The target is a SnoaL-like domain-containing protein.

Target sequence: MNENPSIAVVLDALQRVVACSQHQPALIAELFSEDYRQQVDGKALDYAQFMQHMALLKQLTRSMALDIIAVAGQGEAVLTHHQVRVEKRDGGRSLVKVLAHFTVRDGKICACDELTQLLEGEHGDRDLGSRVSA

Starting nanobody sequence: QVQLQESGGGLVQAGGSLRLSCAASGSLSSIDVMGWYRQAPGKEREFVAGIWGSGTAVYADSVKGRFTISRDNDTVYLQMNSLKPEDTAVYYCAAIRIPVSEGGGLTLYWGQGTQVTVSS

Modelled complex:
Amino acid sequence: MNENPSIAVVLDALQRVVACSQHQPALIAELFSEDYRQQVDGKALDYAQFMQHMALLKQLTRSMALDIIAVAGQGEAVLTHHQVRVEKRDGGRSLVKVLAHFTVRDGKICACDELTQLLEGEHGDRDLGSRVSA
Amino acid sequence: QVQLQESGGGLVQAGGSLRLSCAASGSLSSIDVMGWYRQAPGKEREFVAGIWGSGTAVYADSVKGRFTISRDNDTVYLQMNSLKPEDTAVYYCAAIRIPVSEGGGLTLYWGQGTQVTVSS
């Protein structure tokens, strides 16, 4: 039984790019295609914007830890359910649930469409879960 | 929405100082960090400094010890000392929401930018 190689690429990107405390532009270029497009909660980014946002994220966070809950793949499509624990440099912490649909072609990620939900956070206005305290 | 208006850019000699201001308005309650980016011609826009509502500040390595970010209510300042020609860029005020945080999912609101030129 062969593992879907697209799953391996996505897990590699999550573990080595997202969960790394340092910005790694060479690794991003290895794992993501130059025509990469991302949507996060309906907001679109291209490859250059994705690169800039990853760099910023690493500047504003001390660490990001990943918990992969489920992954499935068929053909070019890889779907993940994962959570990201973020330690911000001001000492704040957050937990973000992510449901993502990656497209992998020629061994590189060329698209990602994801939905996110803040599950835990330090700022009440941004934490939809904590704002509904009943 | 968030609206950001920069001011304070200009021409200054190397070794000099300049202070940038950014007035923010709109829906600011969801914003984690106010800060500054810069973009030199032909280069990517890069982070310079950011400040949380708590007063905690973060700086890019290239500006540590020379730049100081501060905040007074909805106005953010960047005091730039010991300026170098490599600091020449358009400086953008930014408002940043972190909870959409992985894979480039940060929410950023931008000002129009203010030119800083440091002559040698």

Every structure and binding verdict here comes from prediction, not measurement.

## Mutant 1: S54→N and E102→L

The starting nanobody is the first template. Its S54 grazes target D90, while its E102 rests on target V18, hydrogen-bonds to H82 and sits near the similarly charged E114. The mutant's predicted grip is about the same as before, so the template stays.

N54 hydrogen-bonds to the target's D90 backbone. L102 meets target L14, V18 and F102 and makes a backbone hydrogen bond to Q38. These gains may be offset by losing the H82 bond and binder W52's bond to D90.

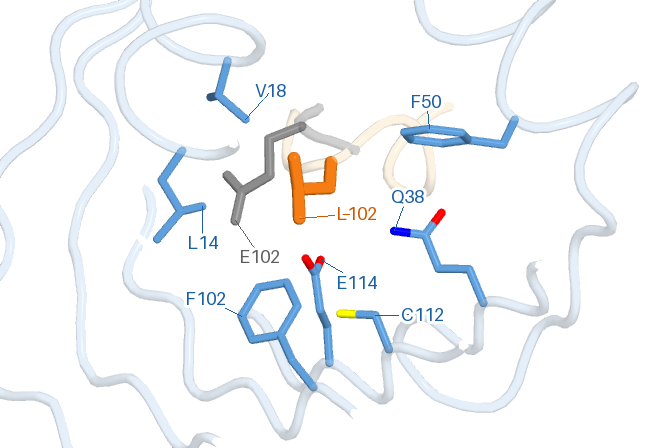
E102→L is shown with the old side chain gray, the new one orange, and target residues including L14, V18 and F102 blue. Throughout, dashed lines are the polar contacts of just the one model drawn; the discussion ignores those that don't recur across predictions.

## Mutant 2: W52→D and T107→Y

Binder W52, in CDR2, lies against target L60 and hydrogen-bonds to D90, while T107, in CDR3, brushes target K43. The modelled interface after these swaps is plausibly far less stable, and both are dropped.

No reliable pose emerges. Aspartate would remove a large ring and put negative charge near target D90, a likely penalty, although Y107 may contribute.

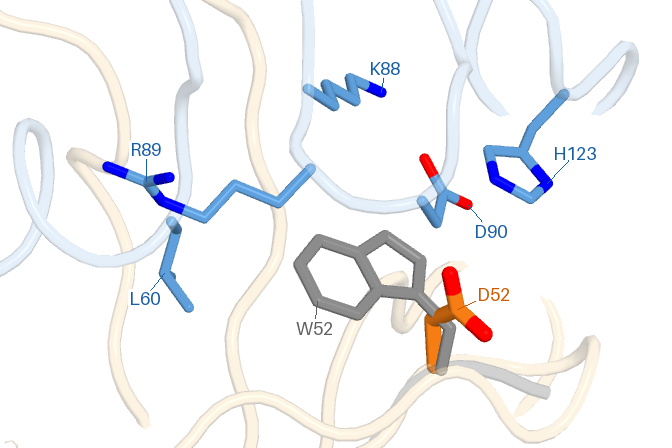
W52→D is laid onto the template's pose beside target L60, K88 and D90.

## Mutant 3: G104→S and T107→D

In CDR3, G104 skims target Q38, L45, F50, H53 and M54, and T107 scarcely reaches target K43. According to the structural model, the swaps leave binding essentially unaffected, and neither is kept.

S104 touches target V40, and D107 forms a salt bridge with target K43. The contacts do not explain why no benefit follows.

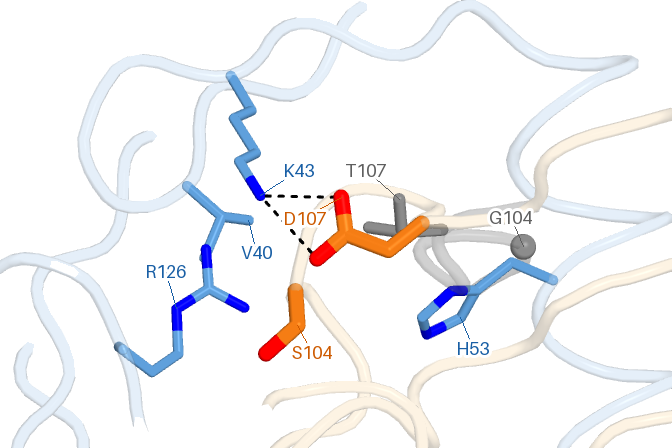
G104→S and T107→D appear near target V40 and K43, with the old binder laid onto the new pose.

## Mutant 4: L106→F

Binder L106, in CDR3, nestles against the target's helical L56 and L57. Computationally, the mutant binds less favorably than the template, so leucine stays.

Its placement is too uncertain to read contacts from. Both side chains are hydrophobic, so the rigid, larger ring may simply fit this helix less well.

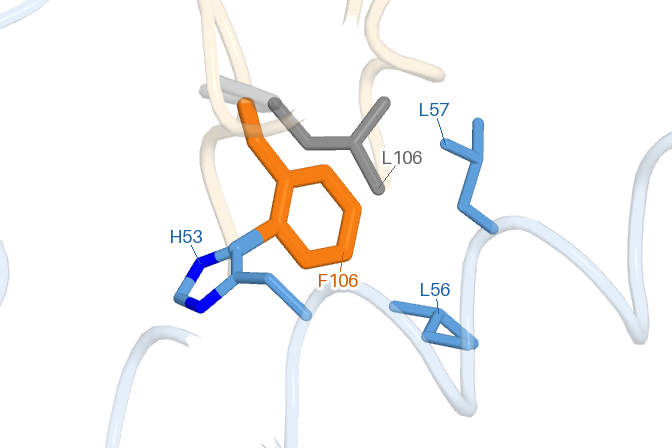
L106→F is shown with target H53, L56 and L57.

## Mutant 5: D32→E and T107→D

Binder D32, in CDR1, forms a salt bridge with target K88, and T107 lightly touches target K43. The mutant's predicted association is favored over the template's, and it becomes the new template.

E32 keeps the K88 bridge with a longer side chain, and D107 adds one to K43. Pairing both lysines with acids plausibly helps. D107 brought no net gain alongside S104, however, and E32 is never tested alone, so the credit belongs to the pair.

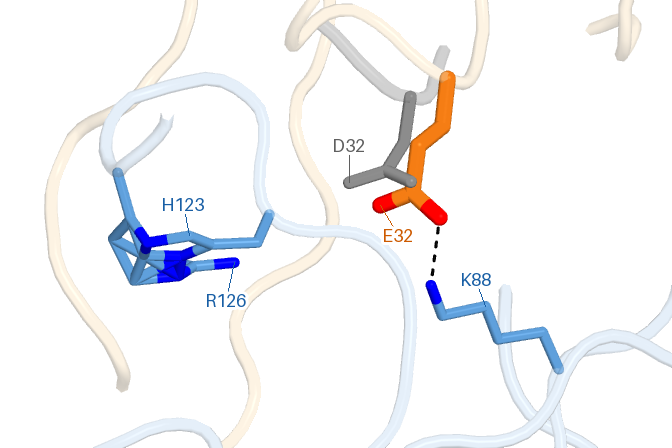
D32→E is shown with target K88, H123 and R126.

## Mutant 6: L106→F and D107→K

In this template, L106 leans on target H53 and D107 pairs with target K43. The swaps probably impair binding in the model and are discarded.

F106 contacts target H53, L56 and L57, but K107 puts positive charge beside K43. The binder shifts, and its F47, I98 and P99 lose contacts. Repulsion is a reasonable suspect, although F106 was already unfavorable alone.

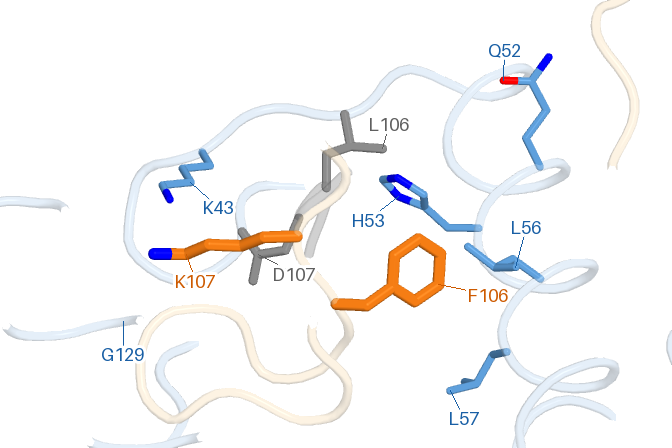
L106→F and D107→K appear near target K43, H53 and L56, with the old binder laid onto the new pose.

## Mutant 7: W52→F

Binder W52 now lies against target L60, R89 and D90, hydrogen-bonding to the last. This mutant's computed grip is about as tight as before, so tryptophan stays.

F52 keeps those neighbors and adds target K88, but cannot donate the hydrogen bond, and binder F47 loses touch with target L60. The gains and losses may cancel.

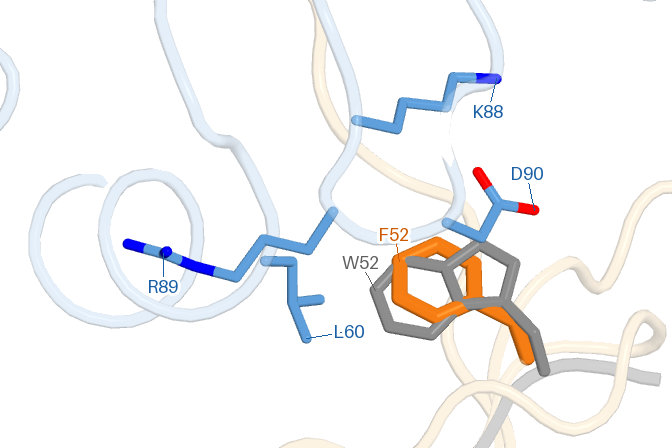
W52→F is shown with target L60, K88, R89 and D90.

## Mutant 8: G53→D and P99→F

G53, in CDR2, has no lasting target contact, while P99, in CDR3, touches target L57. The predicted interface is plausibly more stable, and both swaps enter the template.

D53 also finds no steady partner, whereas F99 meets target T116. Binder E32 gains contact with target H123, and binder V100 loses target V96. The aromatic ring may fill space that proline cannot, but both swaps also alter backbone freedom, and their effects cannot be separated.

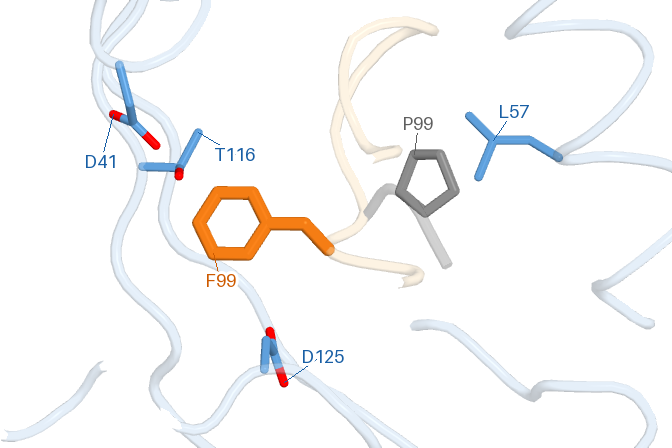
P99→F is shown with target D41, L57, T116 and D125.

## Mutant 9: W52→F

Binder W52 still rests on target L60, R89 and D90, now without the hydrogen bond. According to the structural model, the swap increases binding, and it is carried forward.

F52 again adds target K88, and binder S54 gains a hydrogen bond to D90. With no tryptophan bond left to sacrifice, the smaller ring may let CDR2 settle more closely. A swap's value can depend on the template that receives it.

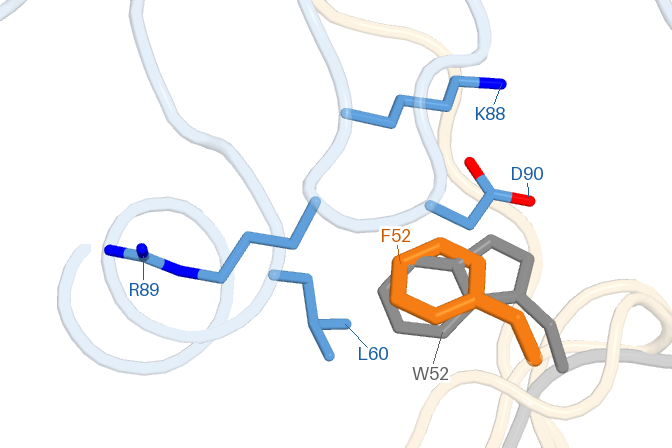
W52→F appears among target L60, K88, R89 and D90.

## Mutant 10: S101→G

S101, in CDR3, only grazes target M64 and V98. Computationally, the mutant binds more favorably than the template and replaces it.

G101 itself makes only glancing contacts, including with target V18, L57 and V84. Its neighbors gain more: binder I98 meets target L57 and forms a backbone hydrogen bond to K88, and binder V100 regains target V96. Removing a polar side chain and freeing the backbone probably helps the loop fit these hydrophobic surroundings.

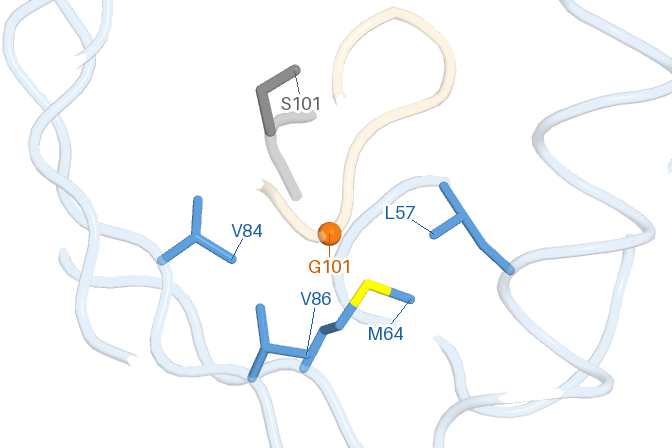
S101→G appears near target L57, M64, V84 and V86, with the old binder laid onto the new pose.

## Mutant 11: L106→G

Binder L106 now covers target H53, L56 and L57. The swap is predicted to impair binding severely, and the template stands.

G106 merely brushes target K43 and H53, and the pose shifts. Despite some new contacts, binder I98 loses target L57 and its backbone bond to K88, and binder E102 leaves target V18. Leucine appears to anchor the loop, with glycine too small for the job and phenylalanine perhaps too bulky.

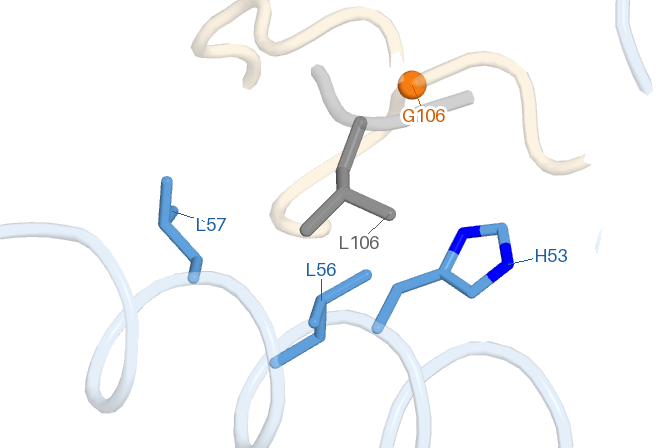
L106→G is shown with target H53, L56 and L57.

## Mutant 12: S29→V

S29, in CDR1, makes faint contact with target D125. The mutant's predicted association is on par with the template's, so serine remains.

V29 rests against target D127. A hydrophobic side chain probably gains little beside a charged loop residue.

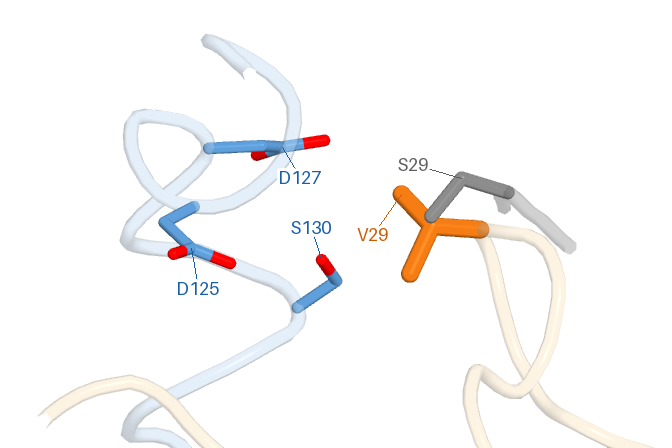
S29→V is shown with target D125, D127 and S130.

## Mutant 13: L28→P and T56→M

L28, in CDR1, has no consistent target partner, and T56, in CDR2, sits against target D90. In the model these swaps probably impair binding, and neither is kept.

P28 touches target R131, M56 retains D90, and binder R97 now has the positive charge of target R126 close by. That repulsion, proline's rigidity or methionine's poor match to an acid could each contribute.

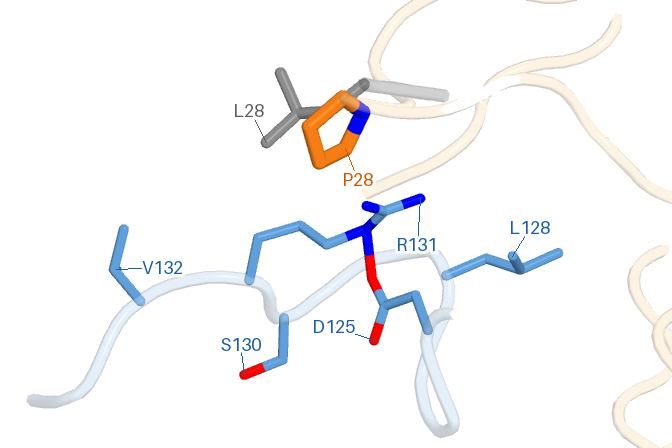
L28→P is shown with target L128, S130 and R131.

## Mutant 14: I96→Y and G101→E

In CDR3, I96 spans target L56 and L60, while G101 skims a hydrophobic patch including target L57, M64 and V84. The computed interface is plausibly much less stable, so the template is unchanged.

Y96 keeps only L56, and E101 finds no steady contact. The binder moves, its F47 loses target L56, and its I98 loses target L57 and the K88 backbone bond. Tyrosine may crowd the helix, and glutamate would be costly to bury, but neither is tested alone.

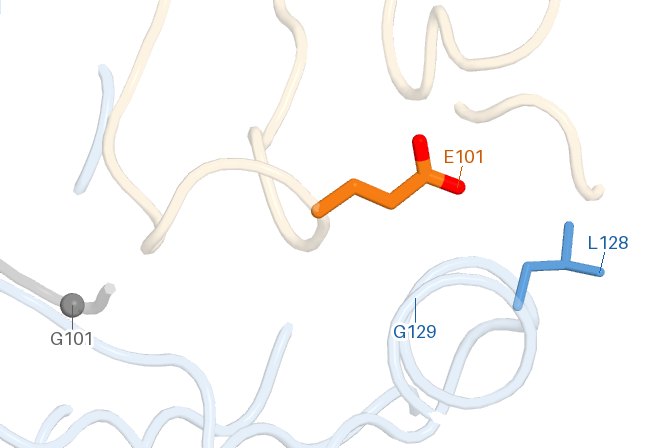
G101→E appears with target L128 and G129, with the old binder laid onto the new pose.

## Mutant 15: R97→L

R97, in CDR3, lies along target R126 and hydrogen-bonds to its backbone, while sitting near the positive target K43. According to the structural model, the swap decreases binding, so arginine stays.

L97 hardly reaches target D125. Binder I98, F99 and G104 also lose their respective contacts with target L57, V40 and Q38. Arginine's reach and hydrogen bond seem to brace the loop, outweighing any repulsion.

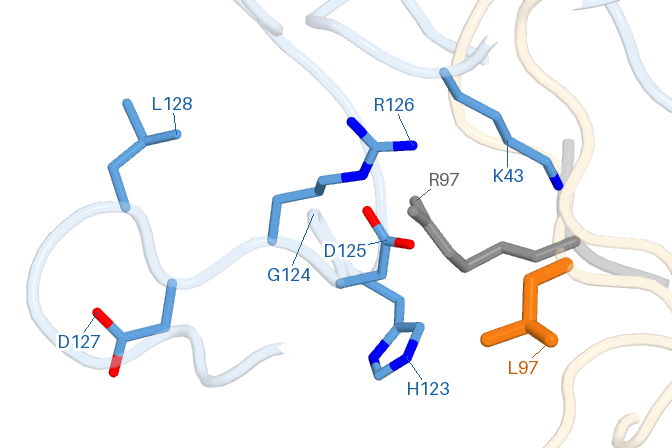
R97→L is shown with target K43, D125 and R126.

## The final template

The best design is mutant 10, which carries D32→E, W52→F, G53→D, P99→F, S101→G and T107→D. It is predicted to bind far better than the start, with a confidently modelled interface.

Final sequence: QVQLQESGGGLVQAGGSLRLSCAASGSLSSIEVMGWYRQAPGKEREFVAGIFDSGTAVYADSVKGRFTISRDNDTVYLQMNSLKPEDTAVYYCAAIRIFVGEGGGLDLYWGQGTQVTVSS

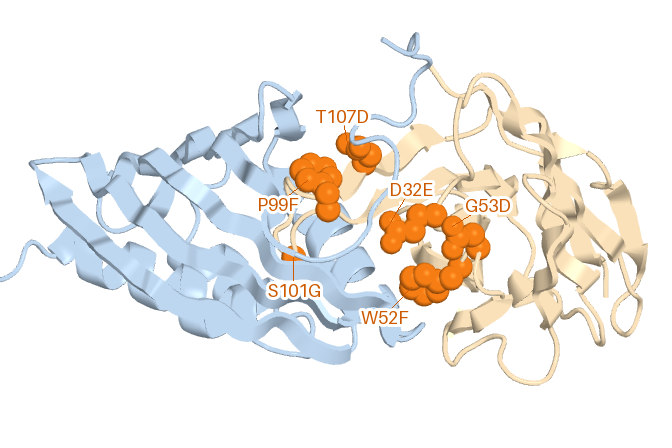
The final complex shows the target in pale blue and the binder in pale orange, with side chains that differ from the start as orange spheres.

## What this target wants

The predictions favor hydrophobic cover for the target helix bearing H53, L56, L57 and L60, supplied by binder V33, Y37, F47, I96, I98, L106 and L108. Within CDR3, they favor leucine at 106, flexible glycine at 101 and hydrogen-bonding arginine at 97. Phenylalanine at 99 is favored together with D53, although D53 ends up near the like-charged target D90.

Around this core, they favor the acids E32 and D107, as a pair, facing target K88 and K43. Position 52 suits an aromatic ring against target L60 and the K88–D90 stretch, with phenylalanine preferred in the later template.

The predictions argue against glycine or phenylalanine at 106 and leucine at 97. On the weaker evidence of paired swaps, they also disfavor an acid at 52 or 101, lysine at 107, tyrosine at 96 or 107, and P28 combined with M56.